The target is peptide deformylase from Verrucomicrobiota.

Target sequence: MILPIALYGNPVLRQAGAPVRRFDPNLRKFAEEMRETMVAHHGVGLAAQQVGKALLFAVVDITAAKAASTMVVGGMPVPVEEQMPLFLANPVLSLTKSKEIGNEGCLSFPGLRIDVPRSRRVSVRAQDLHGKPLVFEASGFLAVVIQHEVDHLYGRLFIDYLKPAQRKEIKEELIRIQKGLPAGTPD

Starting minibinder: MFDPEFIANHFFVILEEENDDSVFKLPESELYKLFLKHIKEQYPDLSKEQIDEVWELFKKQLKEYQ

Every structure and binding outcome here comes from computation, and none has been measured.

In round 1, the mutations H10I, E16F and E17D are predicted to strongly disfavor binding. The binder's His10 rests against the target's Arg156 and Asp160, whereas isoleucine finds no lasting partner. Phe16 lies along the target's Arg167, Lys171 and Leu174 but gives up glutamate's salt bridges to the first two. Asp17 keeps the contacts with target Tyr8 and Arg14. The binder also shifts, losing salt bridges to target Lys99 and Lys163, so no single mutation can be blamed. The starting design remains the parent.

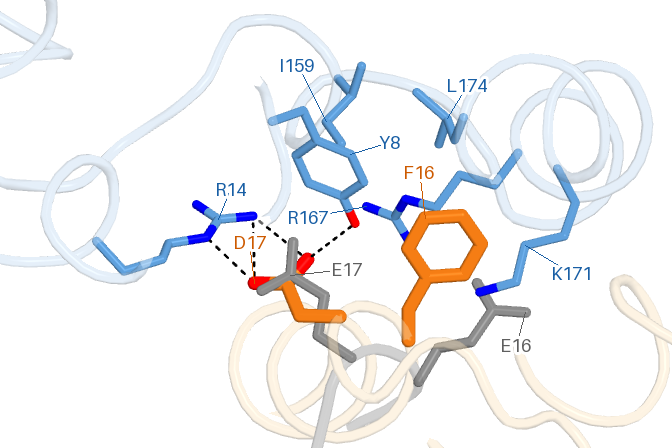
E16F and E17D near target Tyr8, Arg14, Arg167 and Lys171, with old side chains gray, new ones orange and target residues blue. Each close-up shows one of several predicted models, with close polar atoms joined by dashes; only those that persist from model to model count as bonds in the text.

Round 2 brings E16N, E17A and Q42E; think of them as a large predicted downgrade. The variant cannot be placed reliably on the target, so its contacts are unknown. It does remove two glutamates that pair with target Arg14, Arg167 and Lys171, a plausible cost on so positive a surface.

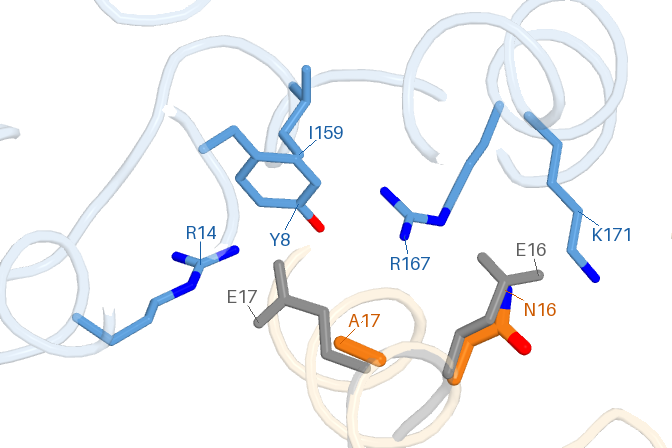
E16N and E17A, laid onto the parent's pose, near target Tyr8, Arg14, Arg167 and Lys171.

The round 3 variant, E5W with F6V, is predicted to be much less able to bind. Trp5 trades a salt bridge with the target's Lys163 for packing against that lysine and Tyr161. Phe6 spans target Arg156, Asp160 and Tyr161, while the smaller valine reaches only Tyr161. Either loss could matter.

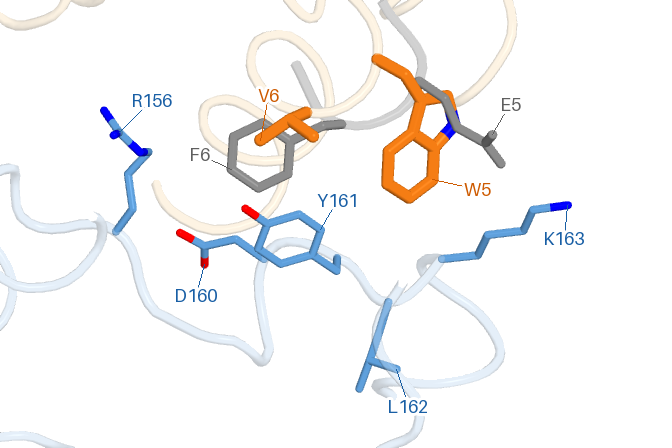
E5W and F6V beside target Arg156, Asp160, Tyr161 and Lys163.

In round 4, Q42E alone leaves the computed affinity about unchanged. Gln42, in the binder's third helix, only grazes target Tyr154, and glutamate makes no persistent contact. This points to the mutations at 16 and 17 as the likelier trouble in round 2. The parent is still the starting design.

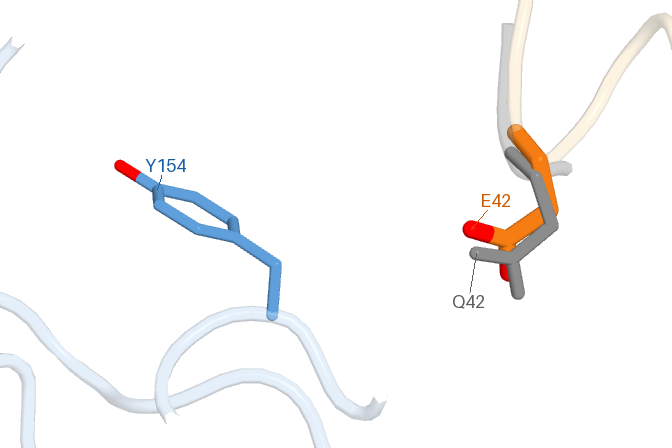
Q42E beside target Tyr154.

Round 5 combines F12H, V13A and Y65A, which are predicted to favor binding. His12 sits on the target's Pro164, as phenylalanine does. Position 13 moves from target Ile159 and Arg167 to Asp160, and position 65 from Pro164 and Lys168 to Pro164 and Ala165. The binder's Glu17 gains a salt bridge to target Arg167. Smaller side chains may let the helices settle more snugly, though the credit cannot be divided. All three carry forward in the new parent.

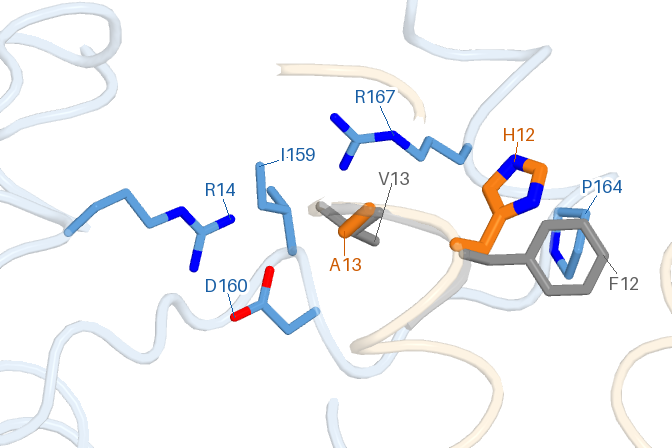
F12H and V13A near target Ile159, Asp160, Pro164 and Arg167.

Think of H10F, in round 6, as a large downgrade to predicted binding. Phenylalanine keeps histidine's contact with the target's Arg156 but loses Asp160, and the binder's Ala13 leaves Asp160 too. A new hydrogen bond from binder Gln42 to the backbone of target Tyr154 does not make up for it. A wholly nonpolar ring may suit this charged patch poorly.

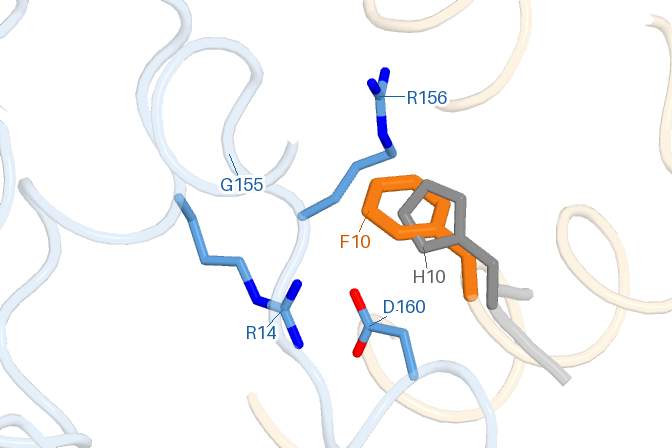
H10F beside target Arg156 and Asp160.

The Q61N variant of round 7 is expected to bind better, and it becomes the parent. Both amides, on the binder's fourth helix, touch target Pro164. Asparagine is one methylene shorter, but the contacts do not explain the gain.

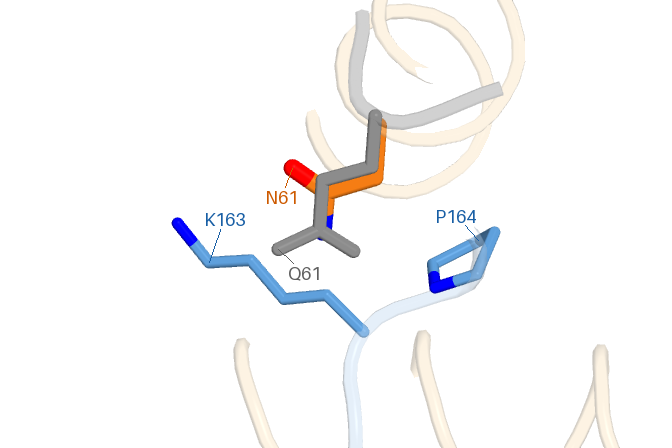
Q61N beside target Lys163 and Pro164.

In round 8, F6Y, N9Y and E17W together sharply decrease the modelled affinity. Position 6 loses touch with target Arg156, and Tyr9 gives up asparagine's hydrogen bond to the backbone of target Tyr161. Trp17 spreads over the target's Tyr8, Gly9, Asn10 and Arg14, but sacrifices the hydrogen bond to Tyr8 and the salt bridges to Arg14 and Arg167. Added aromatic surface seems a poor exchange for these polar links.

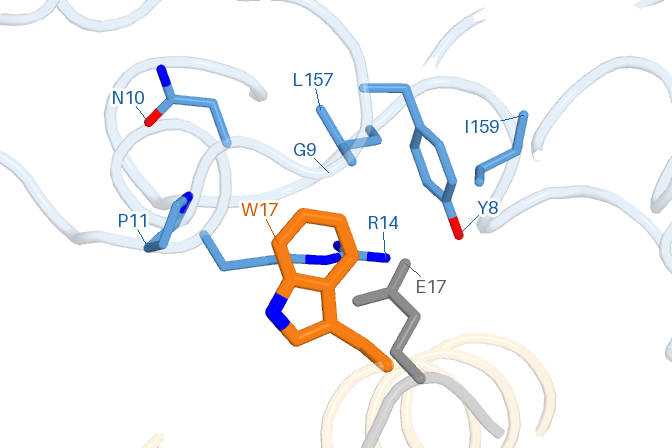
E17W near target Tyr8, Gly9, Asn10 and Arg14.

Round 9 pairs H10Y with F58Y, and the prediction is that they favor binding. Tyr10 loses histidine's contact with target Arg156, but stays against Asp160 and gains a hydrogen bond to it between the two main chains. Tyr58 just brushes target Pro164, where phenylalanine has no stable contact, and binder Asn61 now also reaches target Lys163. Set beside round 6, this suggests that position 10 prefers a ring with a polar group, although the new bond does not use the hydroxyl and F58Y may contribute. The pair joins the parent.

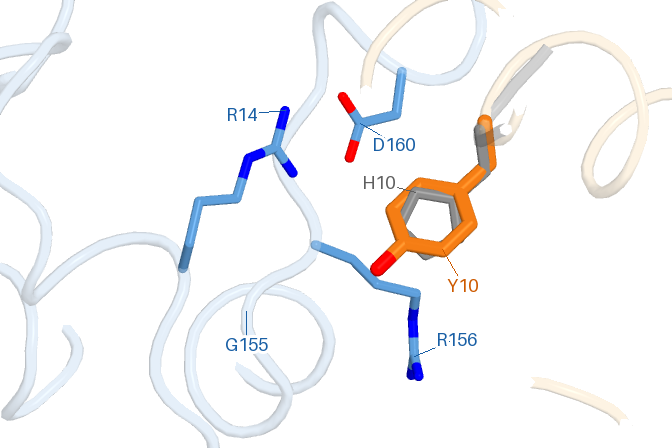
H10Y beside target Arg156 and Asp160.

Think of E17N, in round 10, as a predicted downgrade. Glu17 hydrogen bonds to the target's Tyr8 and pairs with Arg14 and Arg167, while the shorter, neutral asparagine only skims Tyr8 and Arg14. The main-chain bond from binder Tyr10 also disappears. Glutamate lies near the like charge of target Asp160, but its attractions apparently outweigh that repulsion.

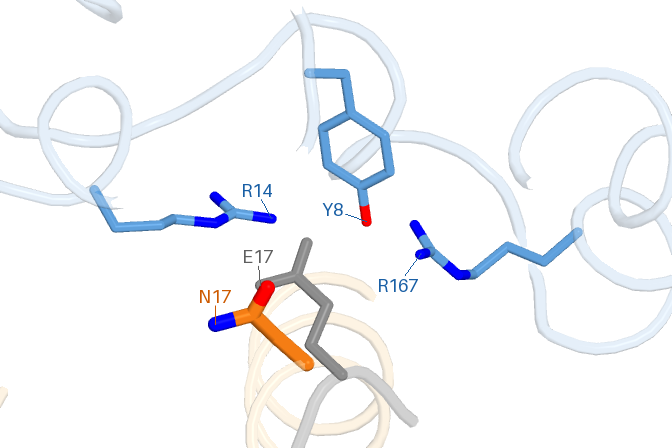
E17N near target Tyr8, Arg14 and Arg167.

The H12Y variant of round 11 is predicted to be far less able to bind. Tyrosine keeps the contact with target Pro164 and adds Arg167, and binder Glu5 regains its salt bridge to target Lys163. Yet the binder's Tyr10 loses its hydrogen bond to target Asp160, and Ala13 loses its contact there. The larger ring may nudge the first helix out of place.

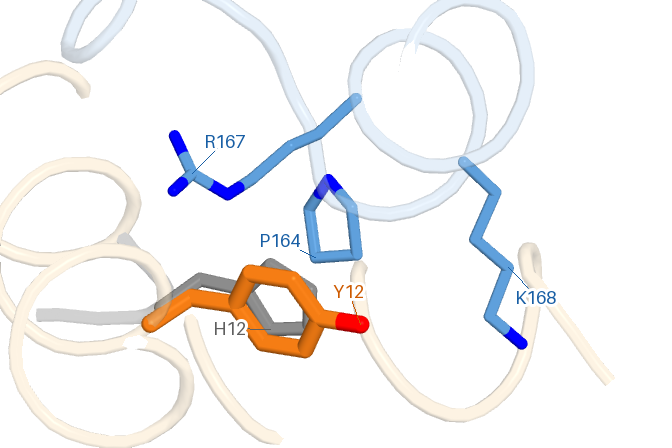
H12Y near target Pro164 and Arg167.

In round 12, N61E does not appreciably alter the predicted affinity. Glutamate touches the target's Lys163 and Pro164 just as asparagine does, forming no salt bridge with the lysine. Since glutamate is as long as glutamine, shortness alone is unlikely to explain round 7. The parent keeps Asn61.

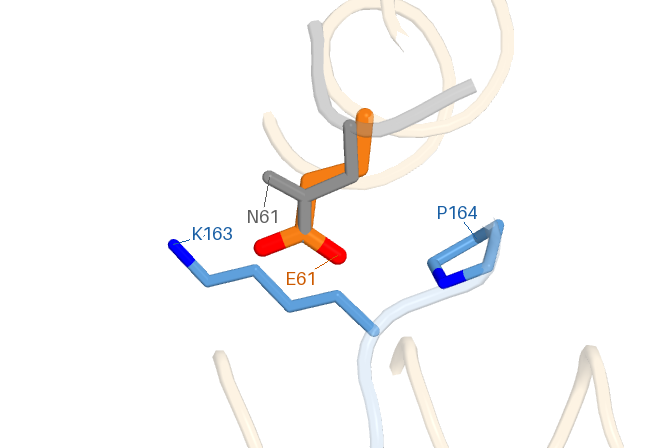
N61E beside target Lys163 and Pro164.

The round 13 mutations, N9D, N61M and A65M, strongly disfavor binding in the prediction. No trustworthy arrangement of the complex emerges, so we can reason only from the parent. There Asn9 hydrogen bonds to the backbone of target Tyr161, and aspartate lacks the amide's ability to donate such a bond. The methionines might also crowd target Pro164. These possibilities cannot be separated.

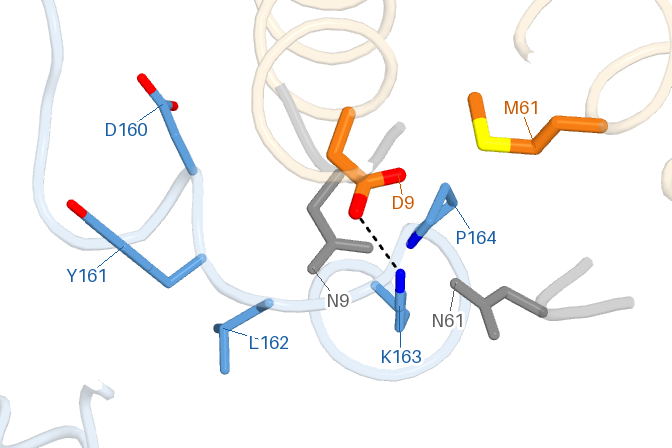
N9D and N61M near target Tyr161, Leu162, Lys163 and Pro164.

Think of M1Q with E16M, in round 14, as neutral for predicted binding. Met1 rests on the target's Thr96 and Lys97, while glutamine makes only glancing contact with Leu95. Met16 stays against target Arg167 without glutamate's salt bridge, and binder Glu17 loses its bridge to that arginine as well. Unless the mutations offset each other, neither Met1 nor the charge at 16 appears essential. The parent stands.

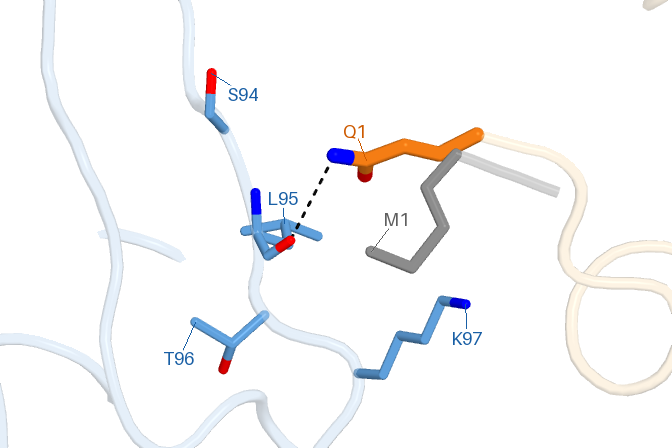
M1Q near target Leu95, Thr96 and Lys97.

The round 15 variant, A13F with D21Y, is expected to bind much more weakly. Phe13 adds target Ile159, Leu162 and Arg167 to alanine's contact with Asp160, but binder Tyr10 loses its main-chain bond and Glu17 its bridge to Arg167. Tyr21, in the second helix, abandons aspartate's salt bridge to target Lys171 and scarcely reaches Lys168. Crowding at 13, the lost charge at 21, or both may be responsible.

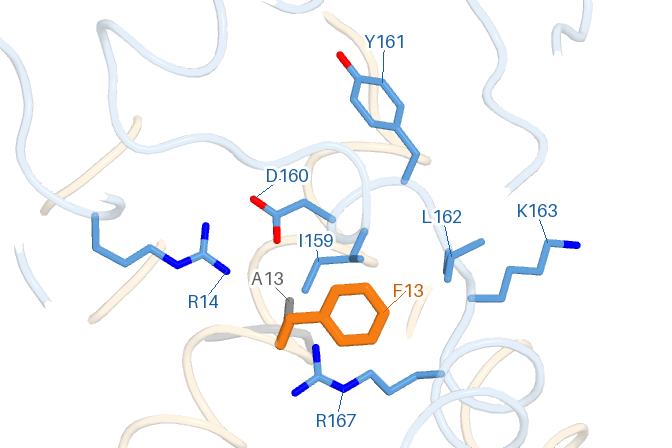
A13F among target Ile159, Asp160, Leu162 and Arg167.

In round 16, H12M greatly decreases the computed affinity. Methionine still touches target Pro164, but binder Asn9 stops packing against target Tyr161, and the links from Tyr10 and Ala13 to target Asp160 vanish as in round 11. A flexible chain and a larger ring thus fare alike, suggesting that histidine's particular shape or polarity helps seat the helix.

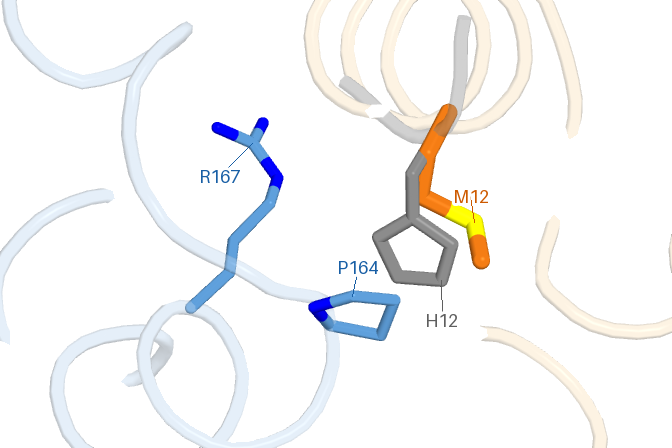
H12M near target Pro164 and Arg167.

The best design overall is the one from round 9, carrying H10Y, F12H, V13A, F58Y, Q61N and Y65A. It is predicted to bind far better than the starting design, with a confidently modelled interface.

Final sequence: MFDPEFIANYFHAILEEENDDSVFKLPESELYKLFLKHIKEQYPDLSKEQIDEVWELYKKNLKEAQ

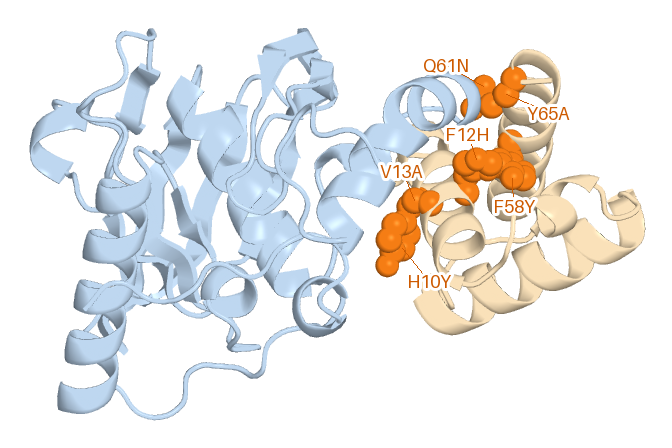
The whole final complex, with the target pale blue, the binder pale orange and the side chains that differ from the start as orange spheres.

For this target, the predictions favor a first helix seated closely along target residues Asp160 to Pro164. On the binder, that means phenylalanine at 6, an amide at 9 to bond with the target backbone, a polar ring such as tyrosine at 10, histidine at 12 and a small residue at 13. Glutamate at 17 serves the target's Tyr8, Arg14 and Arg167, while binder Asp3 and Asp21 pair with target Lys99 and Lys171. Near target Pro164, the binder's fourth helix does well with asparagine or glutamate at 61 and alanine at 65. Binder positions 1, 16 and 42 show some tolerance.

The clearest things to avoid, each tested alone, are phenylalanine at 10, tyrosine or methionine at 12, and neutral asparagine at 17. The preferences at 6, 9, 13, 21 and 65 rest on combined mutations and are less certain. Be wary of adding bulk simply to touch more of the target, since the predictions repeatedly go against variants that gain packing while losing their hold on target Asp160 or their salt bridges.